# Shaping a minibinder for a YheO-like PAS domain protein

The binder covers a patch of short helices and loops near the C-terminal end of its target, a YheO-like PAS domain protein from Rhodobacterales. This surface mixes hydrophobic side chains with positively charged ones.

Target sequence: MRKIFRNYVPIADSLAALLSPHAEVVLHDLETDTVAYIVNPISGRKVGDPSETAMDENISLDLDVMGPYPKVSRDLHRMKSTTAVLRDENGAAAGLFCVNLDVSRFDAAAEMLQSLIGIPEQADQPSVLFETDWREQINTRIYDFLRERRTSLEAMTRDERTEMIQALDANGAFSIRNSPTYVSQLLGISRATLYKAMRPARDKSNDLGSGL

Starting binder: SDPELERLRRKFRFAMEAIADGDDLENLEEILELLIEDIDNSGFAGNPEVAEMRRIAQILYDEVRRLMNQ

A model of the two together, with the target as the first chain:
């Protein structure tokens, strides 16, 4: 590891410890285009791996600090990243100090908290501090469906669930960011099951043309 | 706009949001497989936007499969 990185190693370790286990910190050597140091390697990278910095559109060596910017890890986790340019004594870019914060768990927690806060204890409390109007609209449509069918979320058949999901989709409910997550959690189904229910089930019916 | 094209756009966004939210790899695999199937069964195979959606979905599907085998 080149001498220029020595003083940044304890800083990387300190950041990773403070934010444990959610932050990966990477030092890139721009001379070799390789990882010089990594702590808490969420990405699965190791020292000596290619950095491939020239291919990263978020990196400009004319700037001192870039970000925060979005990034997706190899294991498909949503990351929030910053990159600092490490300069030698002549001011030339010699390395990068990258912090990659895995925010996927924080997103889930924030949505959970927003859901709890956005469920008013009283029906007359508007959710003006949150974008919960779409949740209330979805809840109303689900409630109306359950009432019309004289059923409950627990007693609803698979066919009724599919019908409800298709009705929500037809009304544009799933055009709203995070509404699929909300509905899947509310119904106790996976997003894959929700997606499948949005597909027309009857596209595969009536291939029995015998005798008619 | 065409309702069937808009439906494909919604399904593509659904898949991208599931990836961004860090869903289980098995769920992502199934969503991406179904999305590719829906694109291939659509009347929009020649549409440049839909072709790009299919390309991205295939790349992500292959990567999800690779991660599942680790």
């Amino acid at each position: 590891m080149r001498k220029i990185f020595r003083n940044y190693v304890p800083i990387a370790d300190s950041l990773a410890a403070l934010l444990s286990p959610h932050a990966e910190v990477v030092l890139h050597d721009l001379e070799t285009d390789t990882v010089a140091y990594i702590v808490n390697p969420i990405s699965g990278r190791k020292v000596g791996d290619p950095s491939e910095t020239a291919m990263d559109e978020n990196i400009s060596l004319d700037l001192d600090v870039m970000g925060p910017y979005p990034k997706v890890s190899r294991d498909l986790h949503r990351m929030k990243s910053t990159t600092a340019v490490l300069r030698d004594e002549n001011g030339a870019a010699a390395g990068l100090f990258c912090v990659n914060l895995d925010v996927s768990r924080f997103d889930a927690a924030a949505e959970m908290l927003q859901s709890l806060i956005g469920i008013p204890e009283q029906a007359d409390q508007p959710s003006v501090l949150f974008e919960t109007d779409w949740r209330e609209q979805i809840n109303t449509r689900i409630y109306d469906f359950l009432r019309e069918r004289r059923t409950s979320l627990e007693a609803m058949t698979r066919d009724e669930r599919t019908e409800m999901i298709q009705a929500l989709d037809a009304n544009g409910a799933f055009s709203i960011r995070n509404s699929p997550t909300y509905v899947s959690q509310l119904l106790g189904i996976s997003r894959a099951t929700l997606y499948k229910a949005m597909r027309p089930a009857r596209d595969k019916s009536n291939d029995l043309g015998s005798g008619l | 706009s065409d309702p069937e094209l808009e439906r494909l756009r919604r399904k593509f966004r659904f898949a991208m949001e599931a990836i961004a939210d860090g869903d289980d790899l098995e769920n992502l695999e199934e969503i991406l497989e179904l999305l590719i199937e829906d694109i291939d069964n659509s009347g929009f195979a020649g549409n440049p936007e839909v072709a790009e959606m299919r390309r991205i979905a295939q790349i992500l599907y292959d990567e999800v499969r690779r991660l599942m085998n680790q």

All structures and binding outcomes here are computed, not measured. The binder is 70 residues long, and every three-digit residue number belongs to the target.

## 1. L35→F

L35, in binder helix 2, makes a backbone hydrogen bond to target Y195. With L35→F in place, the binder is predicted to roughly match the starting design, which remains the running best. The bond persists, probably because it does not depend on the side chain.

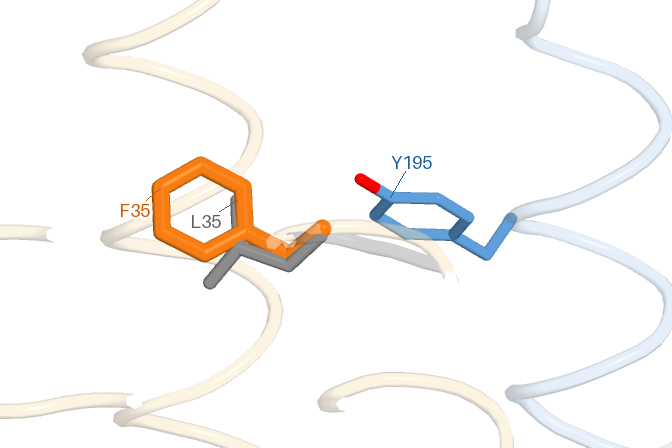
L35→F beside Y195, with the old side chain gray, the new one orange and the target blue. Dashes in these pictures mark polar contacts in a single prediction; the text follows the consensus of the predictions, so the two can differ.

## 2. R13→A, A18→K, E30→P

In helix 1, R13 grazes S175 and A18 grazes R191. In helix 2, E30 rests against A192 and forms a salt bridge with K196. Together, the swaps severely compromise predicted affinity, and no reliable binding arrangement emerges. Proline could disrupt the helix and lysine could repel R191, but their effects cannot be separated.

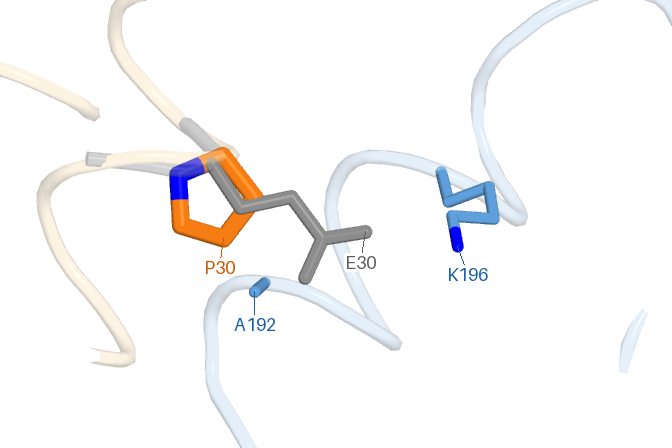
E30→P overlaid on the earlier pose, beside target A192 and K196.

## 3. K11→Y

K11, in helix 1, lies against Y195. With tyrosine there, modelled binding improves, and this mutant becomes the running best. Y11 touches M198 as well as Y195, suggesting that a broad ring covers this hydrophobic spot better than a flexible, charged chain.

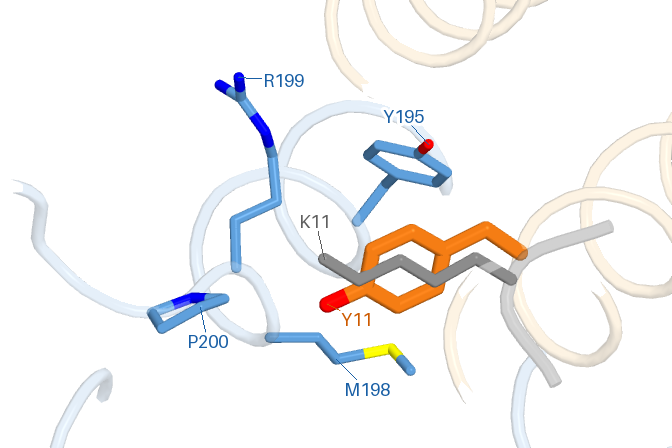
K11→Y with target Y195, M198, R199 and P200.

## 4. Y11→R, F14→I, N27→D

Y11 touches Y195 and M198, while nearby F14 nestles among P180, R191, L194, Y195 and M198. N27, in helix 2, brushes S190 and A192. With these swaps, predicted affinity falls. R11 pairs with D169 and bonds to the backbone of M198 but no longer packs against that residue. I14 misses R191 and L194, and D27 meets A192. Lost packing may outweigh the new polar contacts.

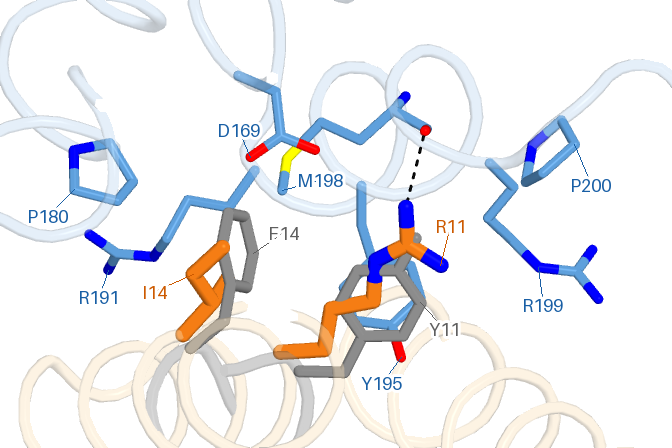
F14→I and Y11→R with target D169, P180, R191, Y195, M198, R199 and P200.

## 5. F14→V

The F14 ring spans the target from P180 to M198. Introduced alone, F14→V is a major setback for predicted binding. The mutant finds no convincing placement, plausibly because valine fills too little of the space the ring leaves.

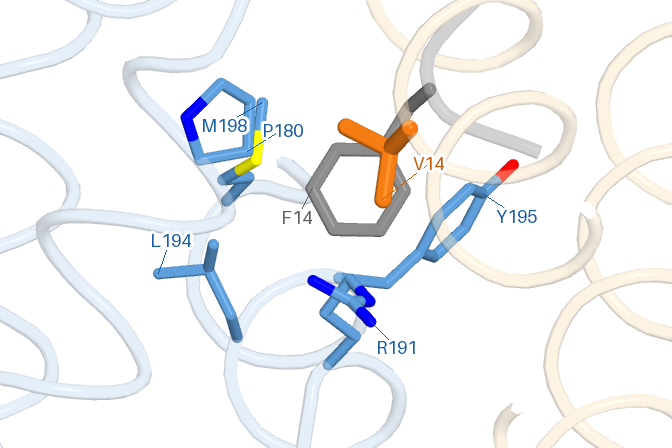
F14→V with target P180, R191, L194, Y195 and M198.

## 6. R7→Q, R13→L, F14→V

Along helix 1, R7 leans on P200, R13 skims F174 and S175, and F14 fills the hydrophobic center. With these swaps in place, the binder is predicted to underperform the running best. L13 and V14 both meet P180, and binder E17 engages N178. Those gains may not repay the lost contacts with P200 and L194, or the broken salt bridge from binder E37 to R199.

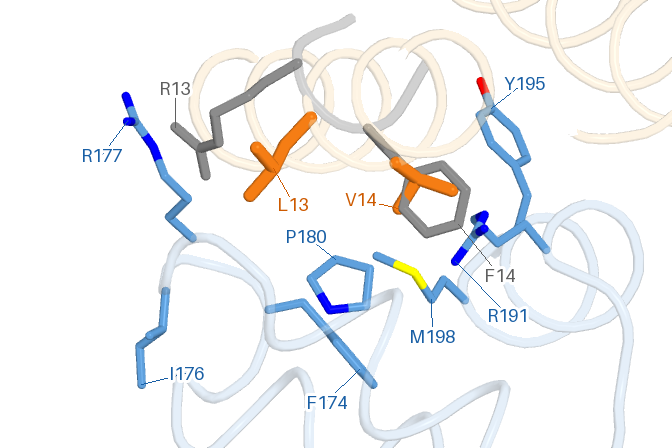
F14→V and R13→L with target F174, I176, R177, P180, R191, Y195 and M198.

## 7. F14→V, I31→V

F14 and helix 2's I31 both touch R191 and Y195, among other neighbors. The double swap compromises predicted affinity. The binder shifts, neither valine reaches R191, and D23, in a binder loop, loses its salt bridge to that arginine. Shrinking both side chains may leave R191 poorly supported.

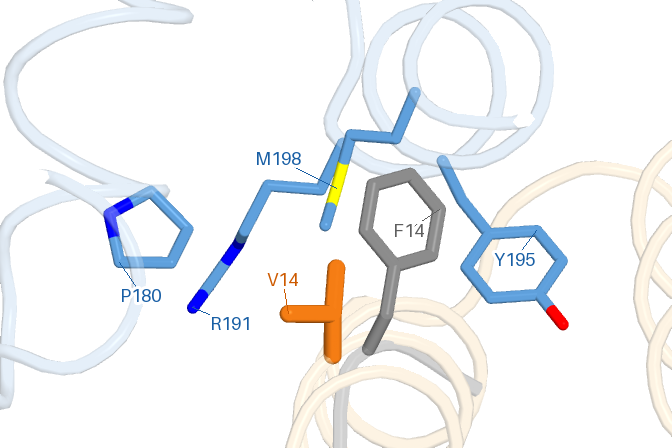
F14→V with target P180, R191, Y195 and M198.

## 8. F14→V, L35→F

F14 sits in the hydrophobic center, whereas L35 only grazes Y195 in the running best. With both swapped, modelled binding deteriorates sharply. There is no dependable pose to inspect, but a ring at 35 apparently cannot replace the one at 14.

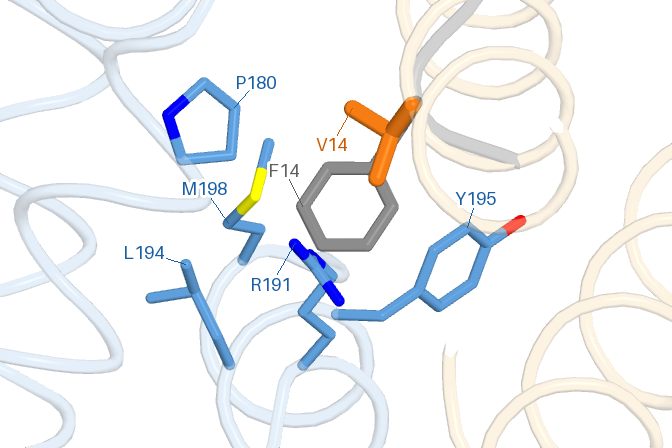
F14→V overlaid on the earlier pose, with target P180, R191, L194, Y195 and M198.

## 9. R13→L, F14→V, D21→A

R13 skims F174 and S175, F14 fills the center, and D21, late in helix 1, forms a salt bridge with R191. With these swaps, predicted affinity rises, and all three carry forward.

L13 meets P180, V14 touches P180, Y195 and M198, and binder E17 hydrogen-bonds to the backbone of N178. A21 hardly reaches R191. The closer fit near P180 may offset the smaller valine, but mutant 6 has that fit too. The difference lies in keeping R7, replacing D21, or both.

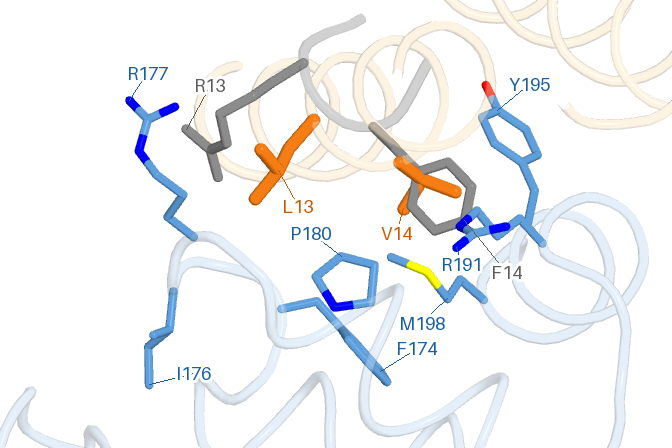
F14→V and R13→L with target F174, I176, R177, P180, R191, Y195 and M198.

## 10. Y11→I

Y11 now lies against Y195, M198 and R199 and hydrogen-bonds to the backbone of M198. In this binder, Y11→I is a setback for predicted binding. Isoleucine keeps only Y195, and although binder E37 regains its bridge to R199, tyrosine's reach and hydroxyl seem to be worth more.

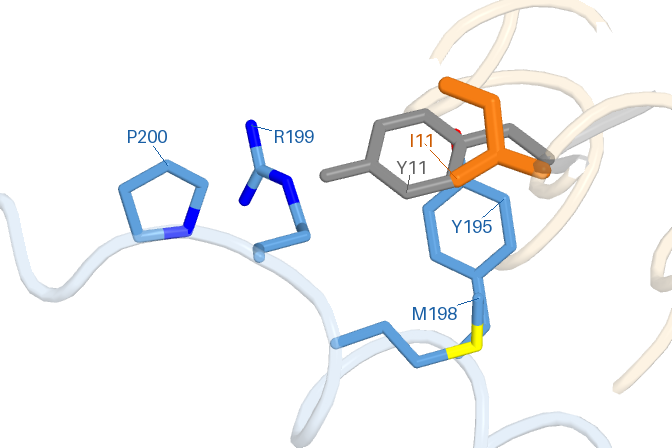
Y11→I with target Y195, M198, R199 and P200.

## 11. I19→V, N27→Q, I31→V

I19, in helix 1, has no lasting target contact. N27 touches A192, and I31 touches R191, A192 and Y195. With these swaps in place, the binder is predicted to outperform the running best and replaces it. Q27 only brushes S190 and A192, while V31 lets go of R191 and V14 picks it up. Subtle repacking may help, but the contacts offer no clear explanation.

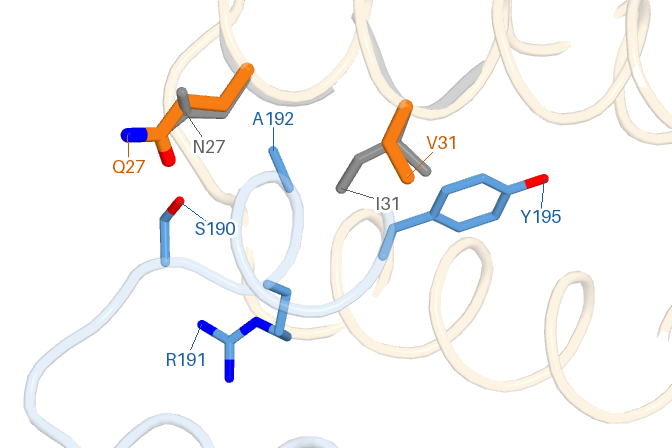
I31→V and N27→Q with target S190, R191, A192 and Y195.

## 12. D38→Q

D38, in helix 2, hydrogen-bonds to Y195 and forms a salt bridge with R199. The D38→Q swap badly compromises predicted affinity. Glutamine still bonds to Y195 but loses the salt bridge, so the negative charge is probably what matters here.

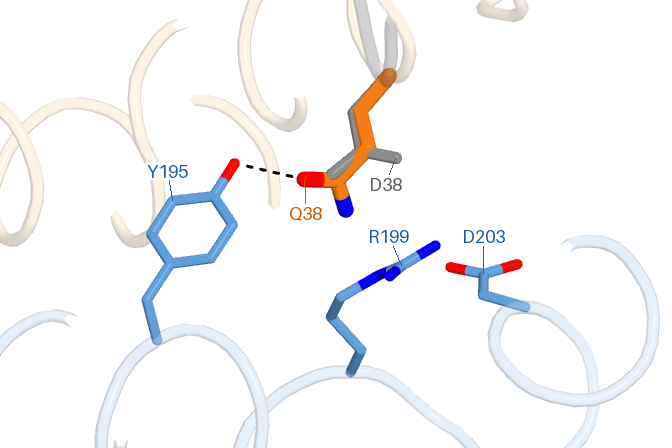
D38→Q with target Y195, R199 and D203.

## 13. L28→Q

L28, in helix 2, makes no sustained contact with the target. With glutamine there, modelled binding deteriorates greatly. Q28 also stays off the target, yet the binder shifts and L35 loses its backbone bond to Y195. Leucine may support the binder's own core, where a polar group would fit poorly.

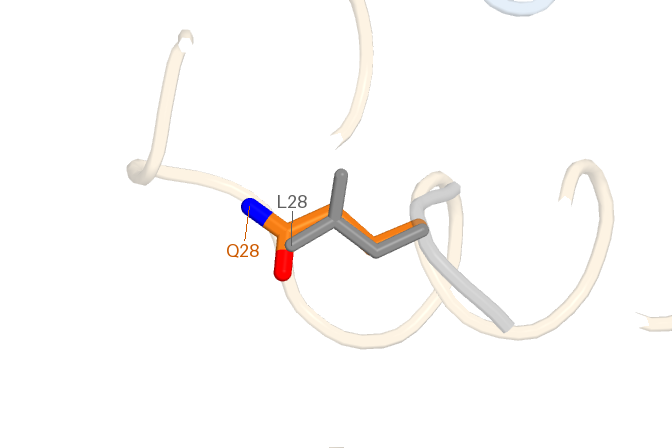
L28→Q, with no target residue near enough to draw.

## 14. P3→A, A21→D, Q27→N

P3, early in helix 1, does not engage the target. A21 grazes R191, and Q27 grazes S190 and A192. With these swaps, predicted affinity falls steeply. D21 bonds to T181 and R191, and N27 to the backbone of A192, but V31 leaves Y195. The added polar contacts may come at the expense of hydrophobic fit.

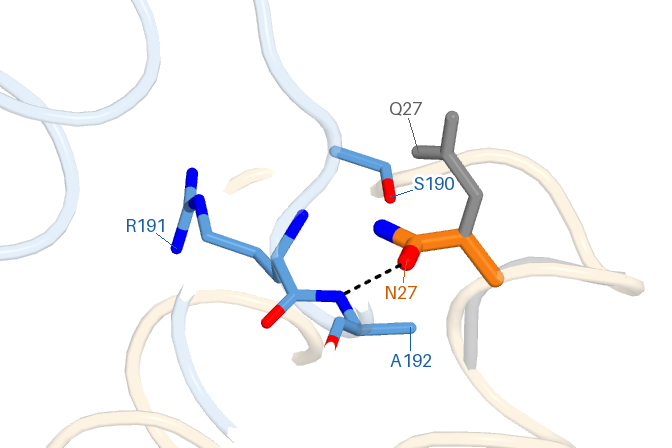
Q27→N with target S190, R191 and A192.

## 15. L35→F

L35 now rests against Y195 as well as making its backbone bond. Introduced here, L35→F is about neutral for predicted binding, so leucine stays. F35 keeps the packing without the bond, suggesting that either hydrophobic side chain can serve.

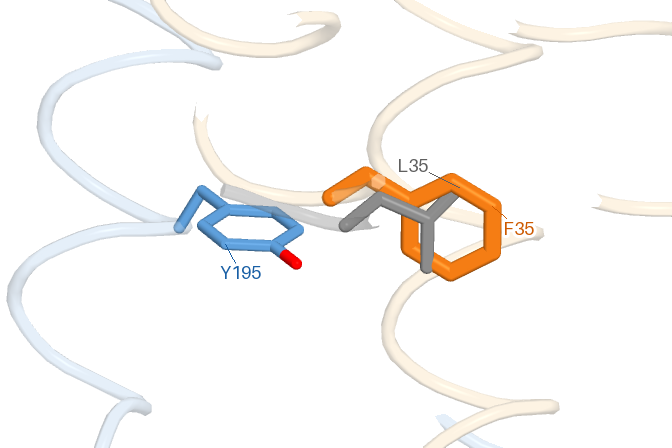
L35→F beside target Y195.

## 16. F44→V, V50→A

Neither F44, in a loop, nor V50, in helix 3, holds a contact with the target. With both swaps in place, the binder is predicted to outperform the running best, and both are kept. The new residues also stay off the target, and binder R10 slips away from S175. These contacts do not explain the gain, which might come from the binder's internal packing.

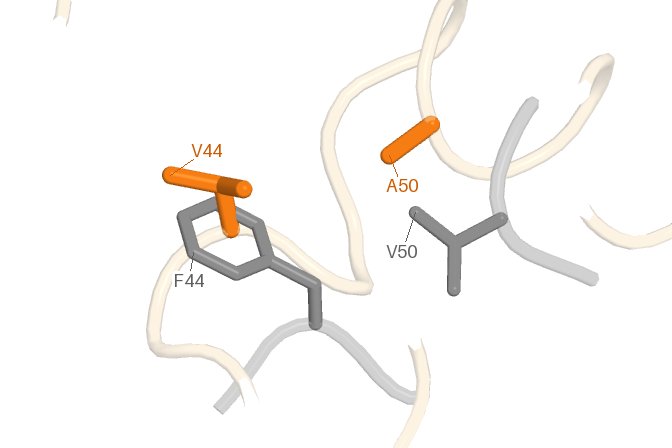
F44→V and V50→A, with no target residue near enough to draw.

## 17. V14→W, E17→Y, E30→D

V14 touches P180, R191, Y195 and M198. E17, in helix 1, hydrogen-bonds to N178 and T181, and E30 pairs with K196. The triple swap severely compromises predicted affinity, leaving no trustworthy pose. The bulky rings may crowd the interface and break E17's bonds, while the shorter aspartate may struggle to reach K196.

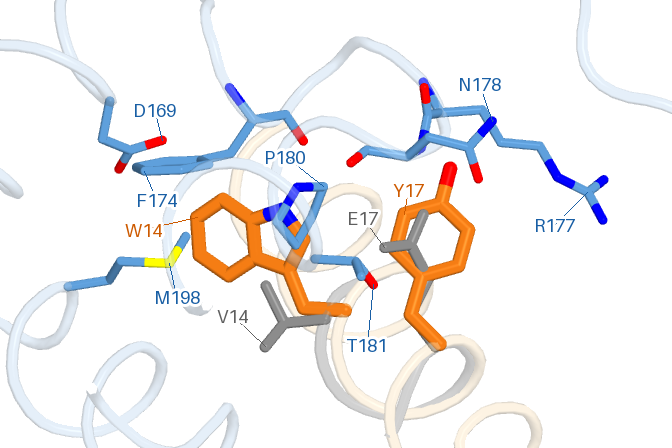
V14→W and E17→Y overlaid on the earlier pose, with target D169, F174, R177, N178, P180, T181 and M198.

## What this target wants

The best design is mutant 16, predicted to bind far better than the start, with a confidently modelled interface. It carries K11→Y, R13→L, F14→V, I19→V, D21→A, N27→Q, I31→V, F44→V and V50→A.

Final binder: SDPELERLRRYFLVAMEAVAAGDDLEQLEEVLELLIEDIDNSGVAGNPEAAEMRRIAQILYDEVRRLMNQ

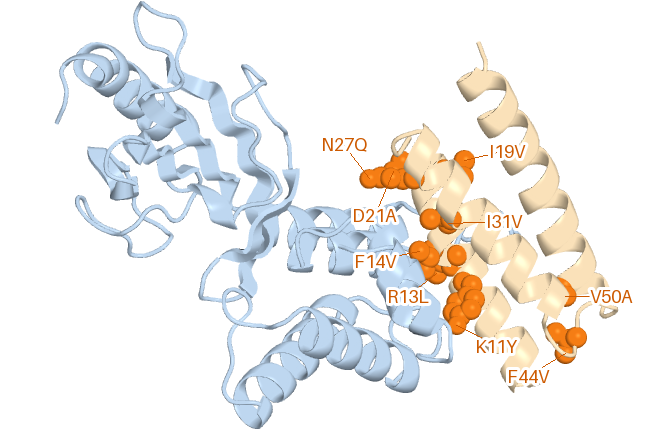
The final complex, with the target pale blue, the binder pale orange and side chains changed from the start as orange spheres.

The predictions favor hydrophobic coverage of target P180, Y195 and M198. Tyrosine is the best residue tried at binder position 11, and L13, V14, V31, L34 and L35 complete the patch. Position 14 depends on context: valine alone is a poor replacement for phenylalanine, but succeeds alongside L13 and A21.

Around that patch, the models favor complementary polar groups. The evidence is clearest for a negative charge at 38, facing target R199. The final design also pairs R10 with D169, D23 with R191 and E30 with K196, while E17 hydrogen-bonds to N178 and T181.

Away from the interface, the predictions favor leucine over glutamine at 28, and smaller residues at 44 and 50 taken together. They argue against neutralizing D38, replacing the Y11 ring, or assuming that more polar contacts make a better binder. Proline in helix 2 and added bulk at 14 and 17 also look risky, though these appear only in combined swaps.